Editing a nanobody against a Eubacteriales HEPN domain-containing protein

The starting design is a nanobody (VHH) with no reliably predicted position on its target, a HEPN domain-containing protein from Eubacteriales. The complexes here are modeled and the binding outcomes are predicted from them, so nothing is measured.

Target sequence: MNFDQIYYASGQHKEHFLALVNTKKSNESGYYSAYYILTSSKEIWSLAKKHTQLEEIDFDKILGHGLVSSYKSLVLLAQHLFMASDCFDLDRALESWDQPSYSVALQAIKLRWSLSRDSSEDF

Starting nanobody: QVKLQESGGGLVQPGESLTLSCAVSVRVSSIKVLGWYRQAPGKQREMVASIRRGGSTDYLDSVKGRFTVSRDNTKNTVKLQMNSLKPEDTAIYYCNAIRVLGGEESEYWGQGTQVTVSS

Modelled complex:
């Protein structure tokens, strides 16, 4: 997977995501999709940063902050991809996402799928 | 690592009831599927009942209407209520959990508890 050639919502998105990826010791694809979504906007990352330390992600604490519906749906997608949670609702998410958020969601799903197949040339 | 500990097995007469309980070392809300399997002597282990995180359940046909699987998020347990027990229900009953973490699926088993229905 070439992390320089995937979609990013901003330069800060790329910077924060790569910082997490470069310190990660595990190759589990659910971490990459979660990190990608959680760093995708300043609004999400400012709430999520203190709950994603030491390769631990506390989705309950992140979701306990009053996120607007589009960002909440992104975080719920991250939780679903990470731990198969039942809280993500695709219809509600599609109603709330603008184009950048939709693009983030699609790229996260691609990361989750591509990396789980144990392929180094998957892009 | 998920640890599972069964309790509630024993010897009963036909038509009586038992409740099996399984203590789970992590929050049951973090487990994708919780379930009960059983294995009688000389037979293959078979799924008896399961409950998914969202609450949907599935049952072996021969126990439908007699057995009920449930979970208690407060006590961090999964239970199997077994009513109208029959000699053919005699088996070792195992608690089972399927957990997804970081996108990786792992399966865990308890040590088993004996249920004996005498004739």
């Amino acid at each position: 997977m070439n992390f320089d050639q995937i979609y990013y919502a901003s330069g800060q998105h790329k910077e924060h995501f790569l910082a997490l990826v470069n310190t990660k010791k595990s190759n589990e694809s659910g971490y990459y999709s979660a990190y990608y979504i959680l760093t995708s906007s300043k609004e999400i990352w400012s709430l999520a940063k203190k709950h994603t330390q030491l390769e631990e992600i506390d989705f309950d604490k992140i979701l306990g902050h009053g996120l607007v519906s589009s960002y909440k749906s992104l975080v719920l997608l991250a939780q679903h991809l990470f731990m198969a949670s039942d809280c993500f609702d695709l219809d509600r998410a599609l109603e709330s996402w603008d184009q950048p958020s939709y693009s983030v969601a699609l790229q996260a799903i691609k990361l989750r799928w591509s990396l789980s197949r144990d392929s180094s040339e998957d892009f | 690592q998920v640890k599972l500990q069964e309790s509630g097995g024993g010897l009963v007469q036909p038509g009586e009831s038992l409740t099996l309980s399984c203590a789970v070392s992590v929050r049951v809300s973090s487990i994708k599927v919780l379930g009960w399997y059983r294995q009688a002597p000389g037979k293959q282990r078979e799924m008896v009942a399961s409950i998914r995180r969202g609450g949907s359940t599935d049952y072996l046909d021969s126990v439908k209407g007699r057995f009920t699987v449930s979970r208690d998020n407060t006590k961090n347990t999964v239970k199997l209520q077994m009513n109208s027990l029959k000699p053919e229900d005699t088996a070792i009953y195992y608690c089972n959990a399927i957990r997804v973490l970081g996108g990786e699926e792992s399966e865990y088993w308890g040590q088993g508890t004996q249920v004996t229905v005498s004739s």

Numbering runs sequentially along each chain and follows no antibody scheme. Each mutant is built from and compared with the working design, meaning the best one so far.

The first mutant carries V100K in the binder's CDR3 loop, and once that edit is in the sequence, predicted affinity is lower. A compact hydrophobic side chain becomes a long, positive one, but neither version settles into a dependable pose, so no contacts explain the drop. V100 stays.

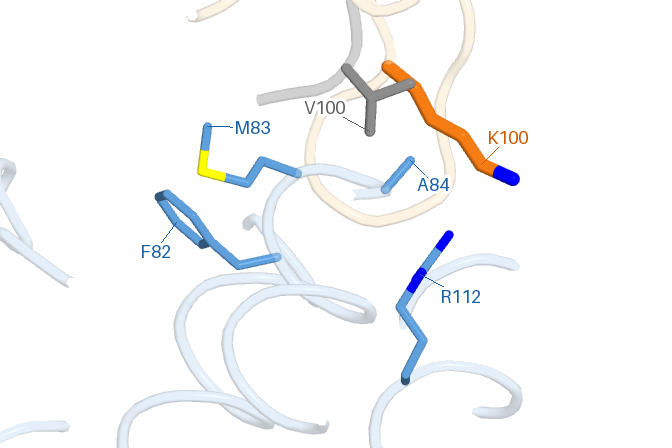
Binder edit V100K, with the old side chain in gray, the new one in orange, and target F82, M83, A84 and R112 in blue. Here and below, any dashes link polar atoms that lie close in one sampled model; the description keeps to bonds found in a majority of the models.

With the starting design still the baseline, E104K in CDR3 greatly raises predicted affinity. The binder now takes a well-defined position, with its K104 resting against target E28. The original glutamate would presumably be repelled by that acidic neighbor, whereas lysine complements it, although the model shows packing rather than a salt bridge. E104K joins the working design.

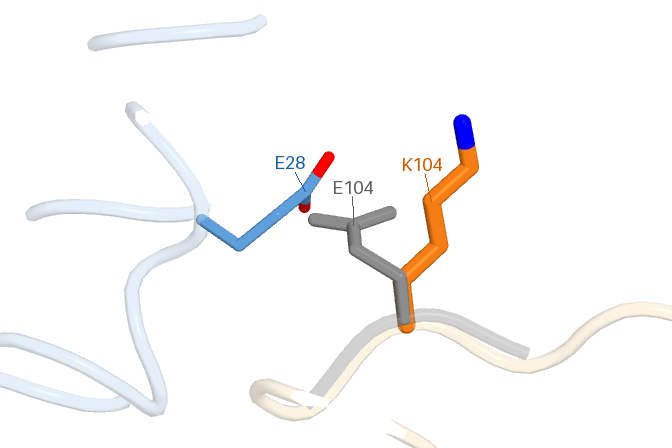
Binder edit E104K with target E28.

Assessed with G54S in CDR2, the binder is predicted to perform about like the working design. Its G54 makes a backbone hydrogen bond to target D86, while S54 only grazes that residue. The added hydroxyl finds no clear role, and the contacts don't explain why losing the bond costs so little. The edit is not kept.

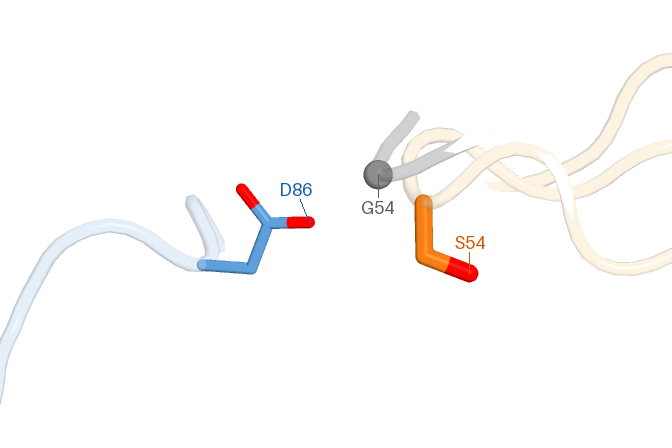
Binder edit G54S with target D86.

The binder's CDR3 is changed by G102V, and a large predicted impairment follows. Binder G102 hydrogen bonds backbone to backbone with target G30 and F82, and with valine there the nanobody can no longer be placed reliably. Such close main-chain pairing probably leaves no room for a branched side chain. Glycine stays.

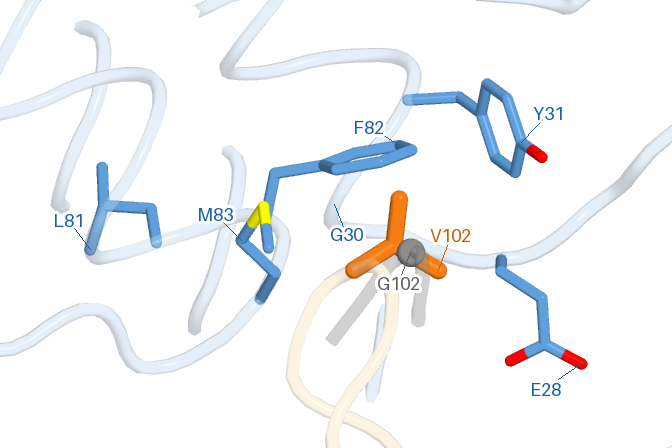
Binder edit G102V laid onto the earlier design's pose, with target residues including G30, Y31 and F82.

Once V100K is in the sequence alongside K104, affinity is expected to be far lower. In the working design, binder V100 sits against target M83 and A84, whereas the mutant has no trustworthy pose. Those nonpolar neighbors likely offer a charged amine little in return for the water it gives up. The edit is dropped.

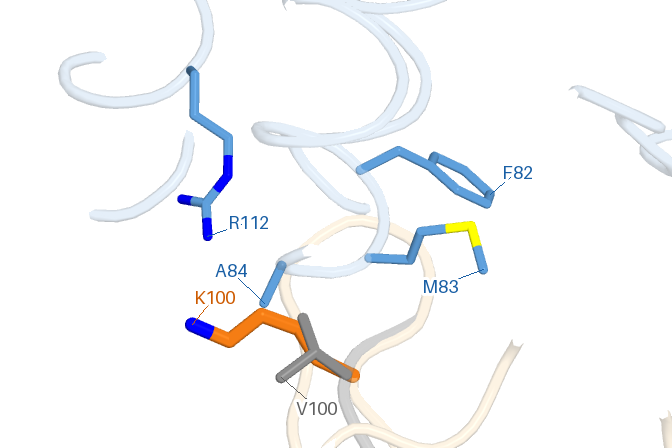
Binder edit V100K with target F82, M83, A84 and R112.

Relative to the working design, G103K in CDR3 sharply lowers predicted affinity. The backbone of binder G103 hydrogen bonds to the backbone of target F82 and to target R112, and the lysine version has no settled placement. Bulk, positive charge near R112 and lost backbone flexibility could each contribute. G103 remains.

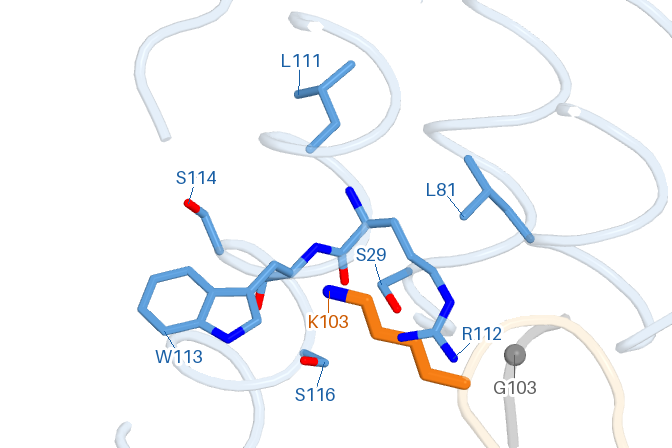
Binder edit G103K laid onto the earlier design's pose, with target residues including S29, L81 and R112.

With L101F in CDR3, the binder performs much like the working design in the prediction. Leucine and phenylalanine both lie against target F82. This suggests that either hydrophobic side chain serves and that an aromatic ring adds little. The working design keeps leucine.

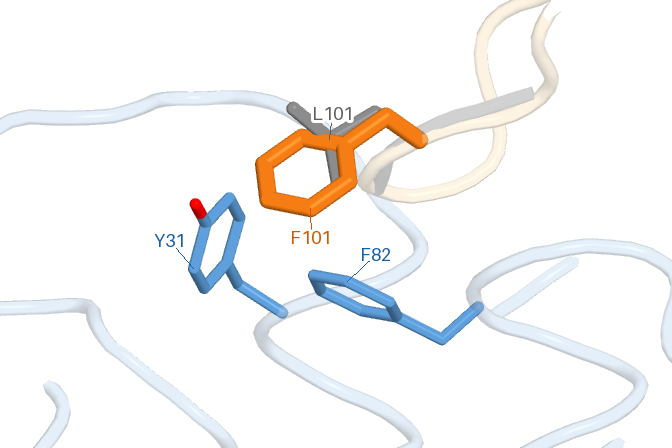
Binder edit L101F with target Y31 and F82.

The next edit is G102Y, and what follows for modeled binding is severe impairment. The pose in which binder G102 pairs with the backbone of target G30 and F82 gives way to an uncertain one. Tyrosine might seem a good partner for target Y31 or F82, but its ring probably obstructs the loop's close approach. It is discarded.

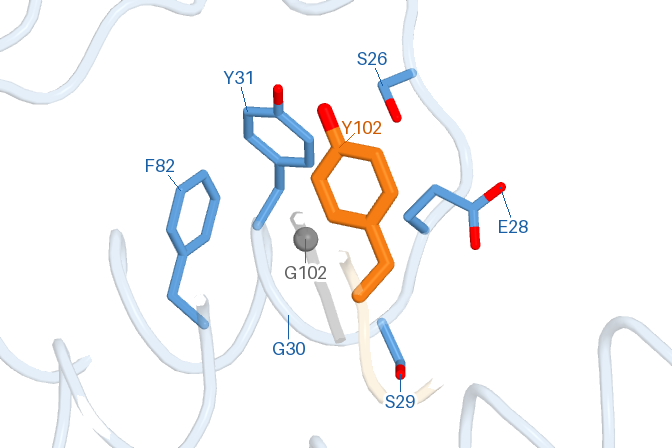
Binder edit G102Y laid onto the earlier design's pose, with target residues including G30, Y31 and F82.

Once V100I is in place, predicted affinity is lower. Binder I100 touches target M83 and A84 just as valine does, so the contacts don't account for the loss. Isoleucine is only one carbon larger, which may point to a snug fit where size matters as well as hydrophobicity. Valine is retained.

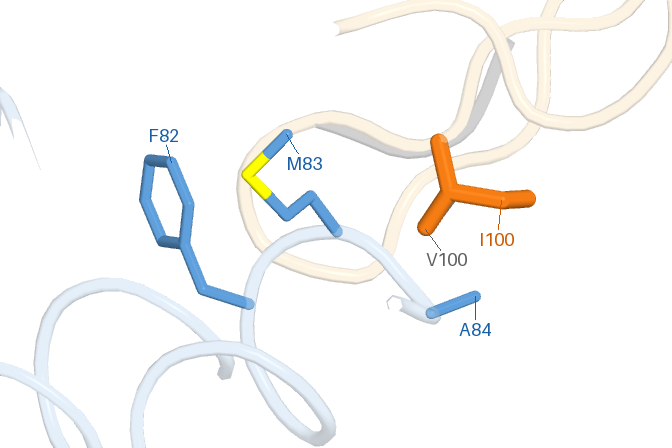
Binder edit V100I with target F82, M83 and A84.

Taking the working design as the baseline, G103S lowers computed affinity by a wide margin. Glycine's backbone bonds to target F82 and R112 give way to a complex with no clear arrangement. Serine is small and neutral, so lysine's length and charge are unlikely to be the whole story at this position. The loop may need a backbone shape or a tight clearance that only glycine allows, and G103 stays.

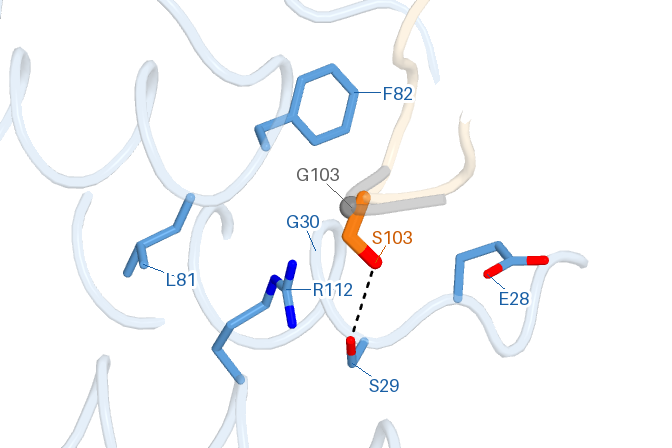
Binder edit G103S with target residues including L81, F82 and R112.

Assessed with G102T, the binder is predicted to fall far short of the working design. Again no reliable pose replaces the one with backbone bonds to target G30 and F82. Nonpolar, aromatic and small polar replacements all fare badly here, which suggests that the trouble is having a side chain at all. G102 is kept.

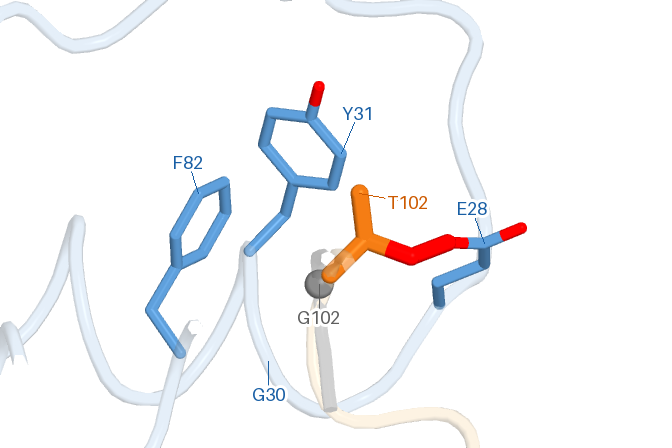
Binder edit G102T with target E28, G30, Y31 and F82.

The binder's CDR2 is changed by R53I, and predicted binding improves. Binder R53 hydrogen bonds to the backbone of target M83 and A84 and leans on target S85, while I53 nestles against M83 and S85. Elsewhere, binder R27 in CDR1 gains a hydrogen bond to the backbone of target I57 and contact with target D58, and binder G103 loses its bond to target R112. A compact hydrophobic group plausibly suits the methionine and lets the nanobody seat differently, outweighing the lost hydrogen bonds. R53I joins E104K in the working design.

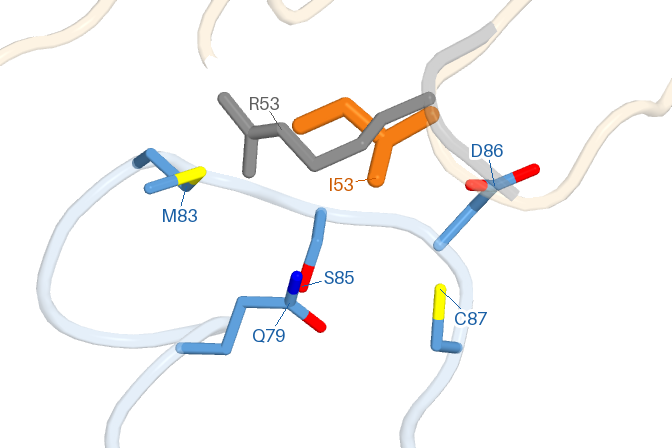
Binder edit R53I, with the old binder laid onto the new pose and target Q79, M83, S85, D86 and C87 drawn.

Once K104F is in the sequence, affinity is predicted to be much lower. Binder K104 lies against target E28, but F104 hardly reaches it. A neutral ring offers a carboxylate no charge complement, which suggests that lysine contributes something beyond removing the original glutamate. K104 stays.

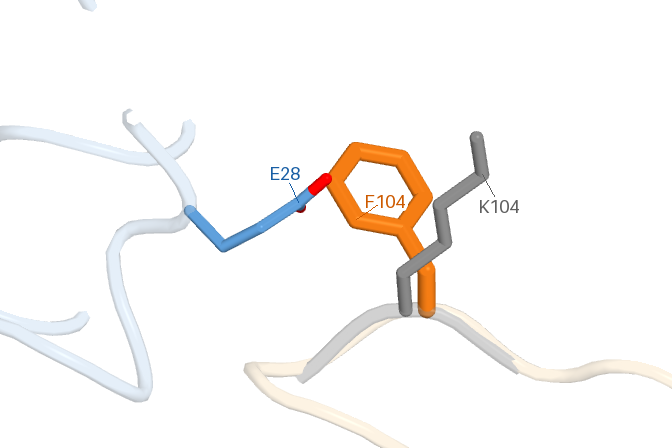
Binder edit K104F with target E28.

Against the working design, which now includes I53, V100K lowers predicted affinity. Binder K100 keeps valine's contact with target M83, loses the one with A84 and puts its positive charge near target R112. Binder R27 also loses its hydrogen bond to the backbone of target I57. Poorer packing and repulsion are likely causes, consistent with lysine losing in every background tried. V100 remains.

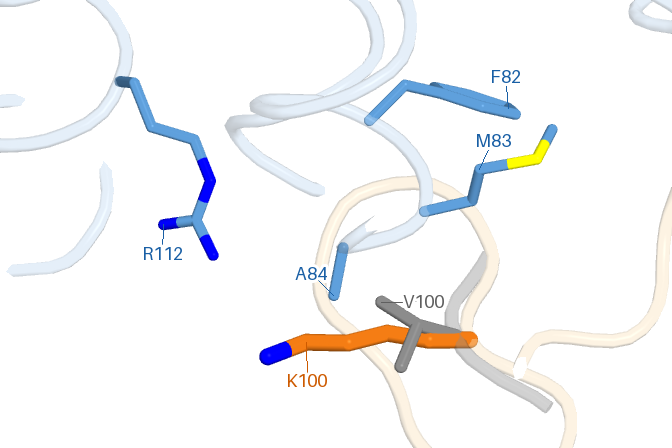
Binder edit V100K with target F82, M83, A84 and R112.

Assessed with G54S, now beside I53, the binder is predicted to outperform the working design. Binder S54 keeps glycine's backbone hydrogen bond to target D86 and adds a side-chain hydrogen bond and packing with the same residue. The backbone of binder I53 also gains a bond to D86. Only R53I separates this mutant from the earlier, neutral G54S, so isoleucine probably positions the loop where the hydroxyl can reach the aspartate. G54S is kept.

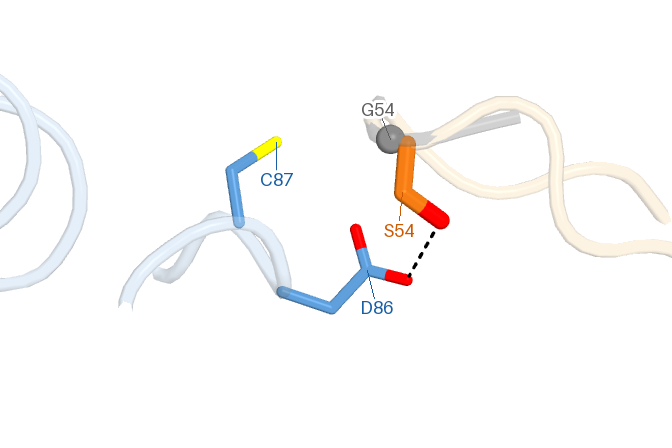
Binder edit G54S with target D86 and C87.

The best design overall combines R53I, G54S and E104K. It has a confidently modeled interface and is predicted to bind far better than the start.

Final nanobody: QVKLQESGGGLVQPGESLTLSCAVSVRVSSIKVLGWYRQAPGKQREMVASIRISGSTDYLDSVKGRFTVSRDNTKNTVKLQMNSLKPEDTAIYYCNAIRVLGGKESEYWGQGTQVTVSS

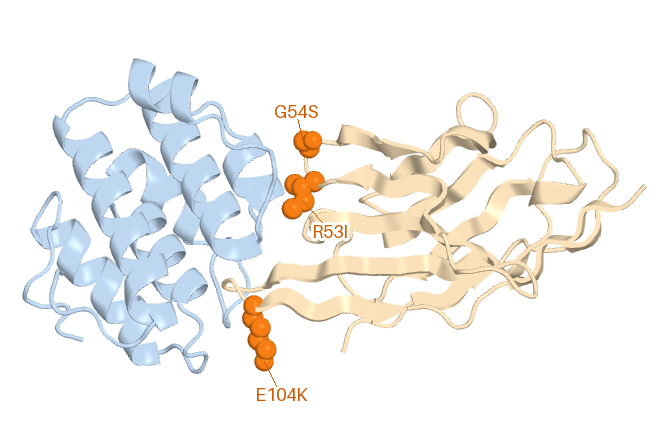
The whole final complex, with the target in pale blue, the binder in pale orange and the side chains that differ from the start as orange spheres.

For this target, the predictions favor a CDR3 that lays its backbone against target G30 and F82, with glycine at binder positions 102 and 103. Around these, they favor valine at 100 against target M83 and A84, leucine or phenylalanine at 101 against target F82, and lysine at 104 beside target E28. In CDR2 they favor hydrophobic isoleucine at 53 against target M83, S85 and C87 and, once that is present, serine at 54 to hydrogen bond with target D86.

The modeled interface also includes salt bridges from binder R27 to target E56 and D58 and a hydrogen bond from binder S29 to target D60. Binder S30, K32 and R52 touch target M83, A84 and D86, respectively. None of these binder positions is varied, so their preferences are unknown. The predictions argue against replacing either CDR3 glycine, putting a larger or positive side chain at 100, or facing target E28 with an acidic or aromatic residue at 104.